User: How does this starting antibody Fv sit on its target, a bacterial polymerase beta nucleotidyltransferase domain-containing protein?

Starting design: VH: QVQLVQSGPEVKKPGTSMKISCKASGFTSTIDYMQWVRQARGQRLEWIGWINPKDGYTNYAQKFQERVTITRDMSTSTAYMELSSLRSEDTAVYYCAAHGLGEPLFPYWGQGTLVTVSS VL: DIQMTQSPSSLSASVGDRVTITCRASQSIRPGLNWYQQKPGRAPKLLIYAASKLESGVPSRFSGSGSGTDFTLTISSLQPEDFATYYCQQIKSLPLTFGQGTKLEIK

Target: MVKAEIESVVKRYISVLKETGFTIDHAYIYGSCARGDNSSDSDIDIMLVSDMFDTDDDGILSSPWLYTVKVDHRIEPVAVGSRRFKSDTGSPLIEIVKKEGVKIM

In silico complex, binder last:
Amino acid sequence: MVKAEIESVVKRYISVLKETGFTIDHAYIYGSCARGDNSSDSDIDIMLVSDMFDTDDDGILSSPWLYTVKVDHRIEPVAVGSRRFKSDTGSPLIEIVKKEGVKIM
Amino acid sequence: QVQLVQSGPEVKKPGTSMKISCKASGFTSTIDYMQWVRQARGQRLEWIGWINPKDGYTNYAQKFQERVTITRDMSTSTAYMELSSLRSEDTAVYYCAAHGLGEPLFPYWGQGTLVTVSS
Amino acid sequence: DIQMTQSPSSLSASVGDRVTITCRASQSIRPGLNWYQQKPGRAPKLLIYAASKLESGVPSRFSGSGSGTDFTLTISSLQPEDFATYYCQQIKSLPLTFGQGTKLEIK
């Protein structure tokens, strides 16, 4: 269960990214914010899924970090390509998100 | 061509206020944030705060929180920074900087405004 | 506040030299780092953003690297117009803090 304040922050962040030119296909909240056991100091863990992140370019994969300052410094984005997100051999983090993540879009 | 043009230099007495302007022109996209930075002689650049012109939302560095007000006039694409209760330590060159949506943060800077605070 | 520490504070170099300037953040800022060039009496000019991306119109002899807390600006072959003061700035968290600067002088 995601707290309403956290959901609002995350939706603002996705809006900022889209206005900047990102193509975000799906987004998931995970970690303590997804479980609802977060404190006011907890990171807001977000996985961003998009075809644009099907790349090895660390500059592209880290670019969502550049826009957290415009919304909330607690935001911790992880960018994942759509192909990798669908893979049956995905990373342990992707499996956690599929199991416990809260889809926000 | 993007330009940020600031108001001219000022000489102020301690205890008074100053207000400087930064007029933006030539942006092809929406201006995202306008920031104010100062540099005292021989010192590092110091961030004062910023404003989102769309909604007027501001953030200030804690050091300035009690004395600074940043505002904007959307009809003229101008931001203003007012600093009150001036001290000699406030003598610096004050810069505005800005970026448009989708651009790197702060590629565009004004020419600077020297503010001198002396008795 | 995130503290930014540059080194060296100044250096002397000759035209054609390779120059390296470092910037350290007091906590991780991932790629959220800008580099600026400032000449006397002039506003700062953005050179590098996102730690390693070259701003439009900036010569390719400038490059940036690093992630997390340790960052480097490199000038591969110094030109006469490169003598200036260089600043890093973190853009991860408000307030947006700058390093103290590195003055690059002609030898």
């Amino acid at each position: 269960m995601v707290k309403a304040e956290i959901e609002s922050v995350v939706k603002r962040y996705i809006s900022v990214l889209k206005e900047t030119g990102f193509t975000i296909d799906h987004a998931y909240i995970y970690g303590s914010c997804a479980r609802g056991d977060n404190s006011s100091d907890s990171d807001i863990d977000i996985m961003l899924v998009s075809d644009m992140f099907d790349t090895d370019d660390d500059g592209i994969l880290s670019s969502p970090w550049l826009y957290t300052v415009k919304v909330d410094h607690r935001i911790e984005p992880v960018a994942v390509g759509s192909r990798r997100f669908k893979s049956d051999t995905g990373s342990p983090l992707i499996e956690i998100v599929k199991k416990e993540g809260v889809k926000i879009m | 061509q993007v330009q940020l043009v600031q108001s001219g230099p000022e000489v102020k007495k301690p205890g008074t206020s100053m207000k400087i302007s930064c007029k933006a022109s030539g942006f092809t996209s929406t201006i995202d944030y306008m920031q104010w930075v100062r540099q005292a002689r021989g010192q590092r650049l110091e961030w004062i705060g910023w404003i989102n012109p769309k909604d007027g939302y501001t953030n200030y560095a804690q050091k300035f929180q009690e004395r600074v007000t940043i505002t904007r006039d959307m009809s003229t694409s101008t931001a203003y920074m007012e600093l009150s209760s001036l001290r000699s330590e406030d003598t610096a060159v004050y810069y505005c900087a800005a970026h448009g949506l989708g651009e790197p943060l702060f590629p565009y800077w004004g020419q600077g405004t020297l503010v001198t605070v002396s008795s | 506040d995130i503290q930014m520490t540059q080194s060296p504070s100044s250096l002397s170099a000759s035209v054609g030299d390779r120059v390296t300037i470092t910037c350290r953040a007091s906590q991780s800022i991932r790629p959220g780092l800008n580099w600026y060039q400032q000449k006397p009496g002039r506003a700062p000019k953005l050179l590098i953003y996102a730690a390693s991306k070259l701003e439009s119109g900036v010569p390719s002899r400038f490059s940036g690297s690093g992630s997390g807390t340790d960052f480097t600006l490199t000038i591969s072959s110094l030109q006469p117009e490169d003598f200036a003061t260089y600043y890093c700035q973190q853009i991860k968290s408000l307030p947006l803090t700058f390093g103290q600067g590195t003055k690059l002088e002609i030898k």

Expert: It sits mainly against helical residues. Heavy-chain D32, Y33 and H99 surround target K70, supplying a salt bridge, packing and a hydrogen bond. Light-chain R30, P31 and K92 rest against target W65, and K92 also hydrogen-bonds to the backbone of target H73. Light-chain A50, K53 and L94 meet target L66, G59 and V69, respectively.

Numbering is sequential along each chain. All structures and binding effects here are computed, not measured. Each round edits the parent, meaning the best design so far.

User: What do heavy-chain D32->L and light-chain P31->L do together?

Expert: D32 pairs with target K70, and P31 lies against target W65. The variant is predicted to bind far worse, with no reliable placement on the target. Losing the charge that complements the lysine is a plausible cause, though the proline edit may contribute.

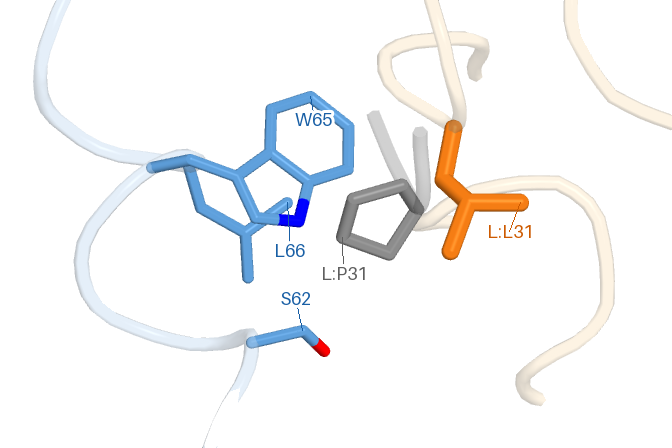
Light-chain P31->L near target S62, W65 and L66, with the old side chain gray, the new one orange and target residues blue. In every panel, a dashed line is a polar contact in that particular model; some don't hold up in repeat predictions, and the text doesn't count them.

User: How about light-chain R30->Q with L96->F?

Expert: R30 leans on target W65, while L96 only grazes target V69. This pair comes out far behind in the prediction, and its binding position is uncertain. Phenylalanine may be too bulky there, but neither edit is tested alone.

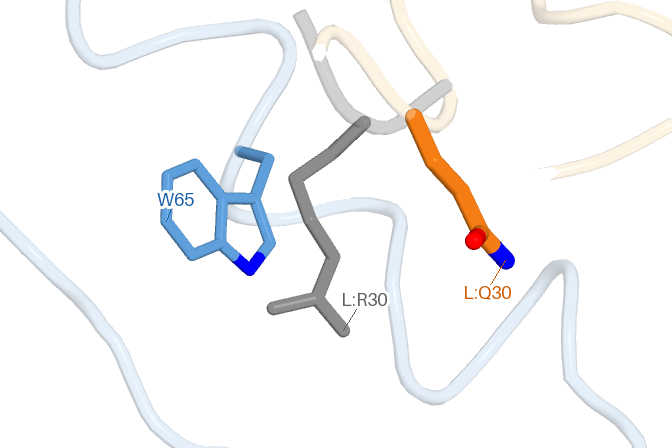
Light-chain R30->Q beside target W65.

User: And heavy-chain W50->M with light-chain I91->M?

Expert: W50 lightly touches target V69 and K70, and I91 brushes target L66 and V69. The variant underperforms badly in silico, without a dependable bound arrangement. The rigid ring and branched side chain may shape the binding surface in ways flexible methionine cannot.

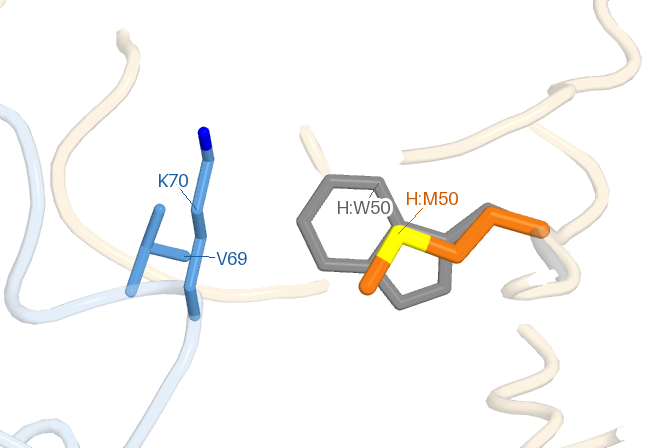
Heavy-chain W50->M, overlaid on the parent's pose, with target V69 and K70.

User: What happens with light-chain R30->Y alone?

Expert: The arginine rests on target W65. With tyrosine, the design is predicted to bind better and becomes the parent. Y30 hydrogen-bonds to target D58, and light-chain P31 gains packing against target L66, although light-chain K92 loses its bond to target H73. Tyrosine probably suits this spot because its ring holds a hydroxyl within reach of the aspartate.

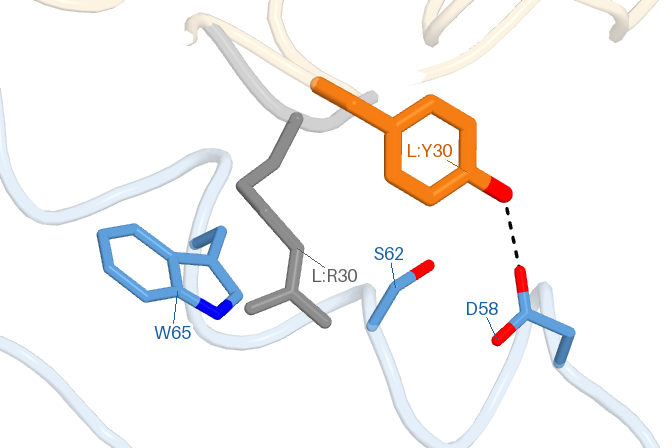
Light-chain R30->Y with target D58, S62 and W65.

User: What about heavy-chain D32->S plus light-chain Y30->G and G32->S?

Expert: D32 forms the salt bridge to target K70, Y30 bonds to target D58, and G32 skims target L66. The combination falls far behind the parent in the prediction and cannot be placed reliably. Removing both the charge pair and the tyrosine's hydroxyl could explain that.

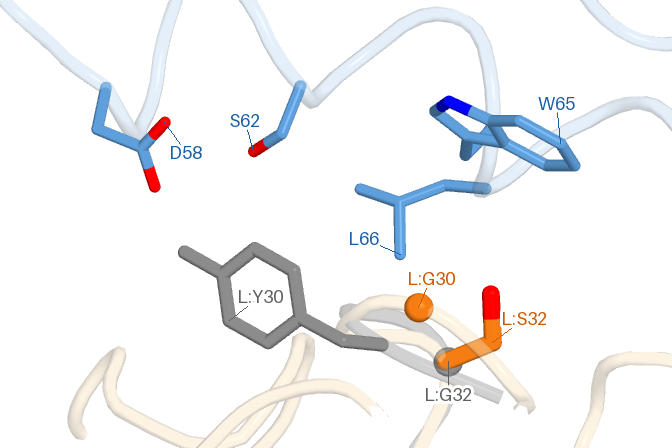
Light-chain Y30->G and G32->S, overlaid on the parent's pose, with target D58, S62, W65 and L66.

User: How do light-chain Y30->A, A50->F and L94->K fare?

Expert: Y30 bonds to target D58, while A50 and L94 sit against target L66 and V69. Predicted binding is far worse, and the new contacts are uncertain. Each edit is suspect: alanine lacks the hydroxyl, phenylalanine may crowd a small space, and lysine brings charge to a nonpolar contact.

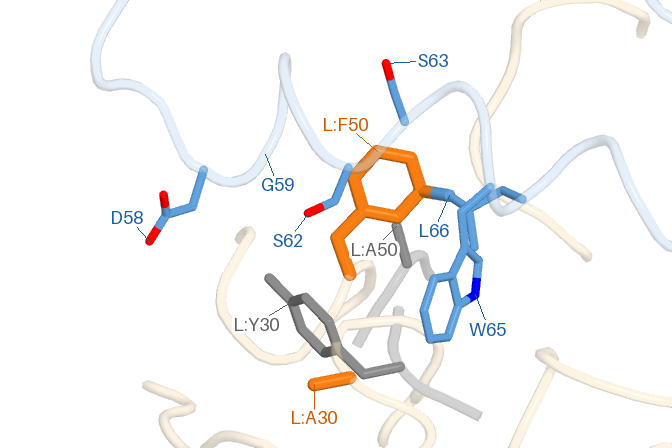
Light-chain A50->F and Y30->A with target D58, G59, S62, S63, W65 and L66.

User: What comes of heavy-chain E103->G with light-chain E55->Q?

Expert: Neither glutamate contacts the target consistently. The pair underperforms in silico. G103 now brushes target Y67, and Q55 makes no lasting contact, so the contacts do not explain the decline.

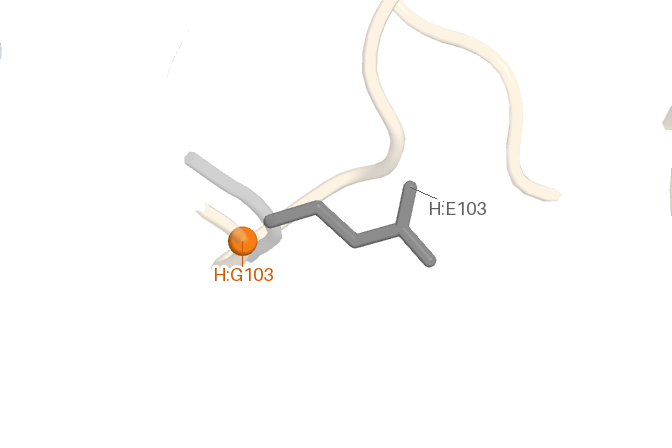
Heavy-chain E103->G, with no target residue near enough to show.

User: And heavy-chain G102->I?

Expert: This CDR-H3 glycine just reaches target T20. Isoleucine is predicted to bind far worse, leaving no trustworthy pose. The loop may need glycine's backbone freedom, or may lack room for a branched side chain.

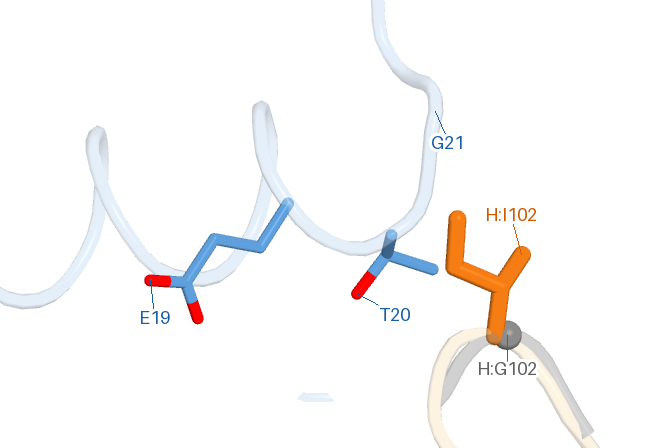
Heavy-chain G102->I, overlaid on the parent's pose, with target E19, T20 and G21.

User: What do heavy-chain L101->F and light-chain S93->I change?

Expert: L101 grazes target E19, and S93 grazes target V69 and H73. The variant comes out behind in the prediction. F101 presses against target E19, I93 remains in light contact, and light-chain K53 gains packing on target G59. The extra packing may fail to compensate for putting a nonpolar ring against a carboxylate that prefers water.

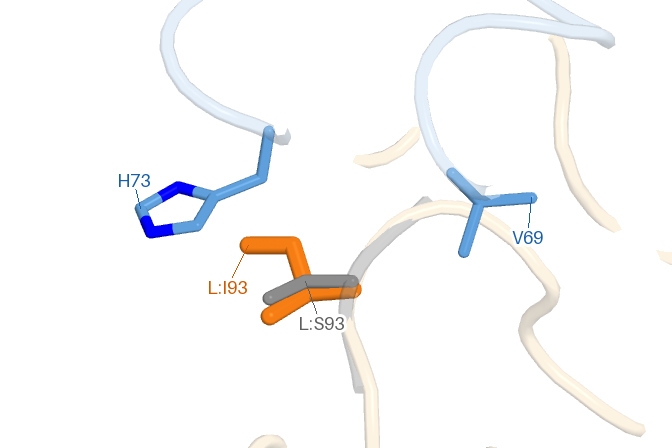
Light-chain S93->I near target V69 and H73.

User: How does light-chain A50->Q do by itself?

Expert: The alanine sits against target L66. Glutamine underperforms in silico, so the parent still carries only light-chain R30->Y. Q50 keeps the leucine contact and adds a hydrogen bond to the backbone of target G59, which leaves the loss unexplained by contacts.

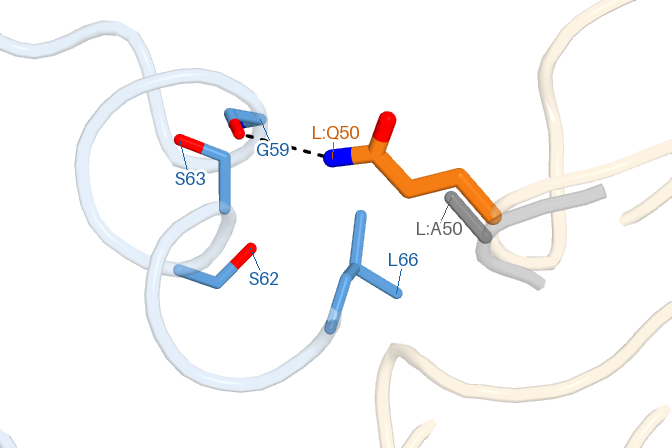
Light-chain A50->Q with target G59, S62, S63 and L66.

User: What if heavy-chain E103->G is paired with light-chain G32->V?

Expert: E103 has no stable contact, and G32 only skims target L66. This design comes out ahead in the prediction, and both edits carry forward. The G103 backbone hydrogen-bonds to target Y67, while V32 settles against target W65.

Elsewhere, light-chain K53 and S93 pack against target G59 and H73, and light-chain K92 regains its bond to the target H73 backbone. Light-chain Y30 loses its bond to target D58, and light-chain P31 its packing on target S62 and L66. Valine plausibly fills a nonpolar gap beside the tryptophan, but no round isolates either edit.

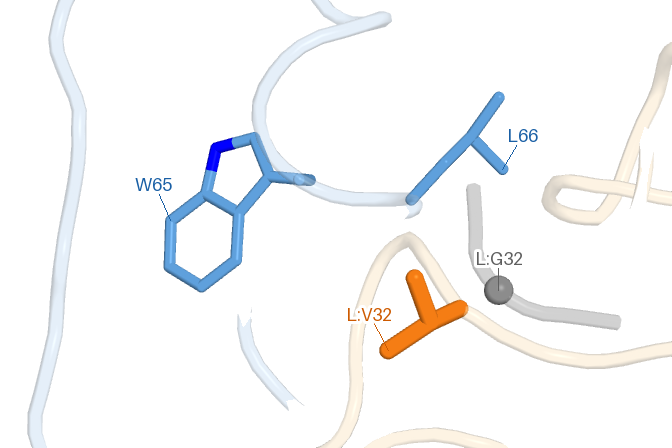
Light-chain G32->V beside target W65 and L66.

User: What does heavy-chain L101->D do?

Expert: The leucine makes glancing contact with target E19. With aspartate, the design is predicted to bind worse. D101 has no consistent contact, and heavy-chain W50 loses its packing on target K70. Repulsion from the glutamate is possible. Since the phenylalanine variant also falls behind, leucine may simply fit this loop better.

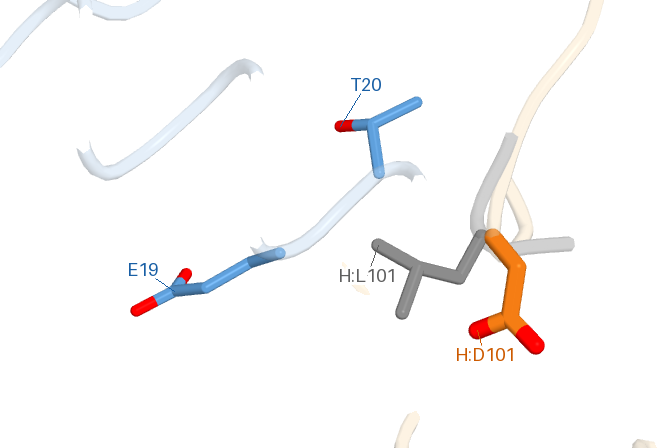
Heavy-chain L101->D near target E19 and T20.

User: And heavy-chain K54->V?

Expert: In the parent, K54 forms a salt bridge with target E19. Valine underperforms by a wide margin in silico, with no convincing placement. A short, neutral side chain cannot replace that charge pair, which likely helps anchor the heavy chain.

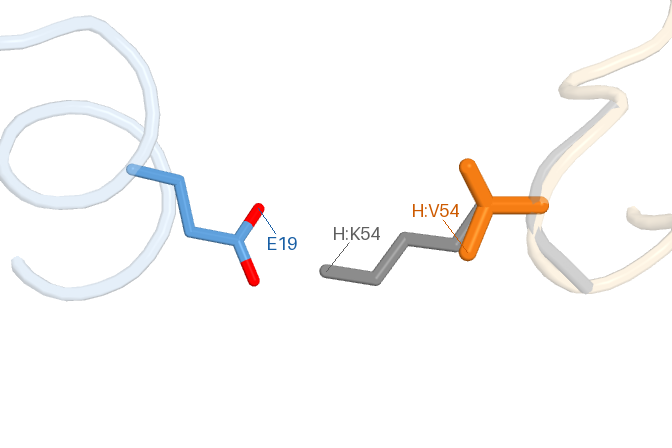
Heavy-chain K54->V, overlaid on the parent's pose, with target E19.

User: How about heavy-chain D32->S alone?

Expert: D32 is the salt-bridge partner of target K70. The edit puts the design far behind in the prediction, and its pose becomes uncertain. This round isolates a position previously changed only alongside others, and suggests that a small polar group cannot substitute for the negative charge.

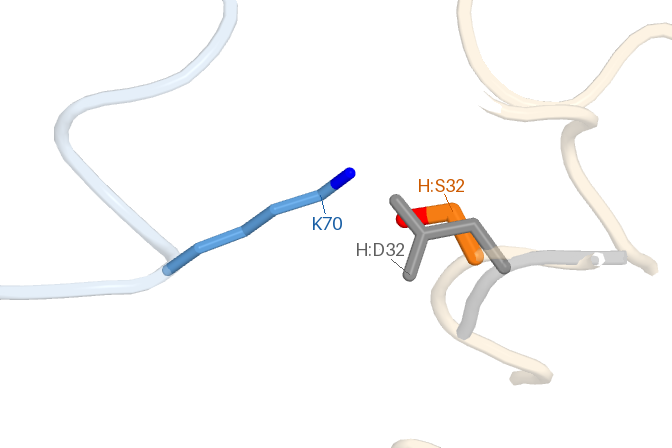
Heavy-chain D32->S, overlaid on the parent's pose, with target K70.

User: What about heavy-chain Y33->D and Y57->D with light-chain V32->F?

Expert: Y33 lies along target K70, Y57 has no regular contact, and V32 meets target W65. The variant is predicted to bind far worse, and no bound arrangement is dependable. Losing the ring beside the lysine or crowding the tryptophan could be responsible, but the effects cannot be separated.

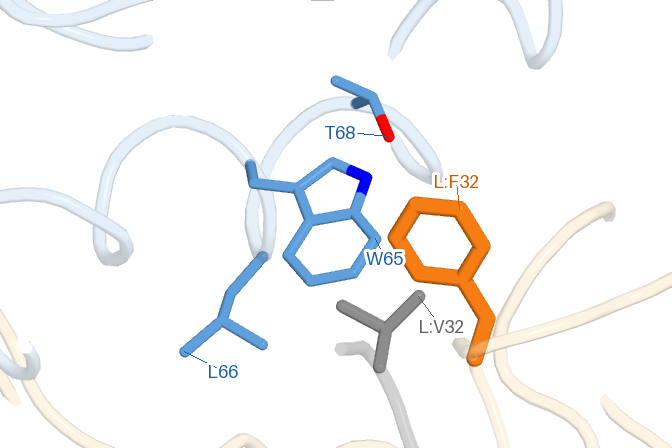
Light-chain V32->F with target W65, L66 and T68.

User: What happens with heavy-chain S29->F and Y33->F plus light-chain A50->Q?

Expert: S29 makes no sustained contact, Y33 lies along target K70, and A50 now only brushes target L66. The variant outperforms the parent in silico, and all three edits are kept. F29 has no steady contact either, and F33 preserves the lysine packing. Q50 rests against target L66 and hydrogen-bonds to target S62 and the G59 backbone. Light-chain Y30 recovers its bond to target D58, while light-chain S93 loses its packing on target H73.

Because A50->Q alone falls behind in an earlier parent, any benefit from it probably depends on its surroundings. The heavy-chain edits could also account for the gain.

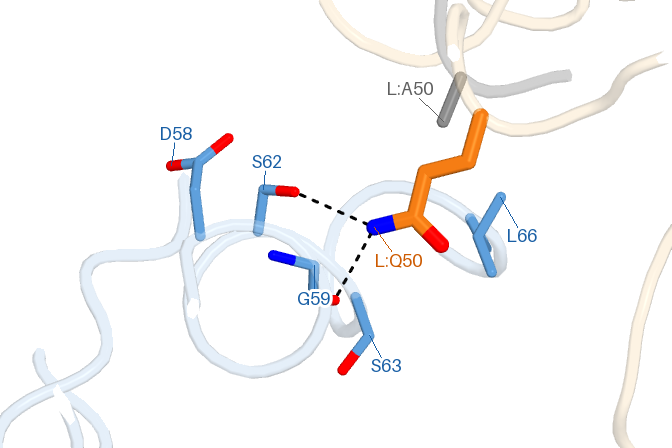
Light-chain A50->Q with target D58, G59, S62, S63 and L66.

User: Which design is best overall?

Expert: The best carries heavy-chain S29->F, Y33->F and E103->G with light-chain R30->Y, G32->V and A50->Q. It is predicted to bind far better than the start, and its interface is modelled with confidence.

Final design: VH: QVQLVQSGPEVKKPGTSMKISCKASGFTFTIDFMQWVRQARGQRLEWIGWINPKDGYTNYAQKFQERVTITRDMSTSTAYMELSSLRSEDTAVYYCAAHGLGGPLFPYWGQGTLVTVSS VL: DIQMTQSPSSLSASVGDRVTITCRASQSIYPVLNWYQQKPGRAPKLLIYQASKLESGVPSRFSGSGSGTDFTLTISSLQPEDFATYYCQQIKSLPLTFGQGTKLEIK

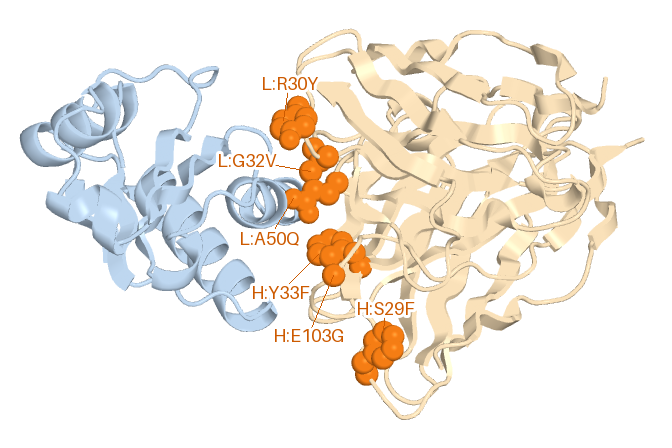
The whole final complex, with the target pale blue, the binder pale orange and side chains that differ from the start as orange spheres.

User: What does this target want from a binder?

Expert: On the heavy chain, the predictions favor complementary charges: acidic D32 for target K70 and basic K54 for target E19, each supported by a single edit. Aromatic F33 and W50 and hydrogen-bonding H99 enclose the target lysine. In CDR-H3, they favor keeping L101 and G102, while the G103 backbone reaches target Y67.

On the light chain, they favor modest nonpolar side chains, P31, V32 and L94, over the patch formed by target W65, L66 and V69. Hydrogen bonds line its edge, from Y30 to target D58, from Q50 to target G59 and S62, and from K92 to target H73, though Q50 is favored only in combination.

The predictions argue against removing either salt bridge or putting bulk at heavy-chain 102. More tentatively, since these come in combined edits, they disfavor phenylalanine at light-chain 32, 50 or 96 and lysine at light-chain 94.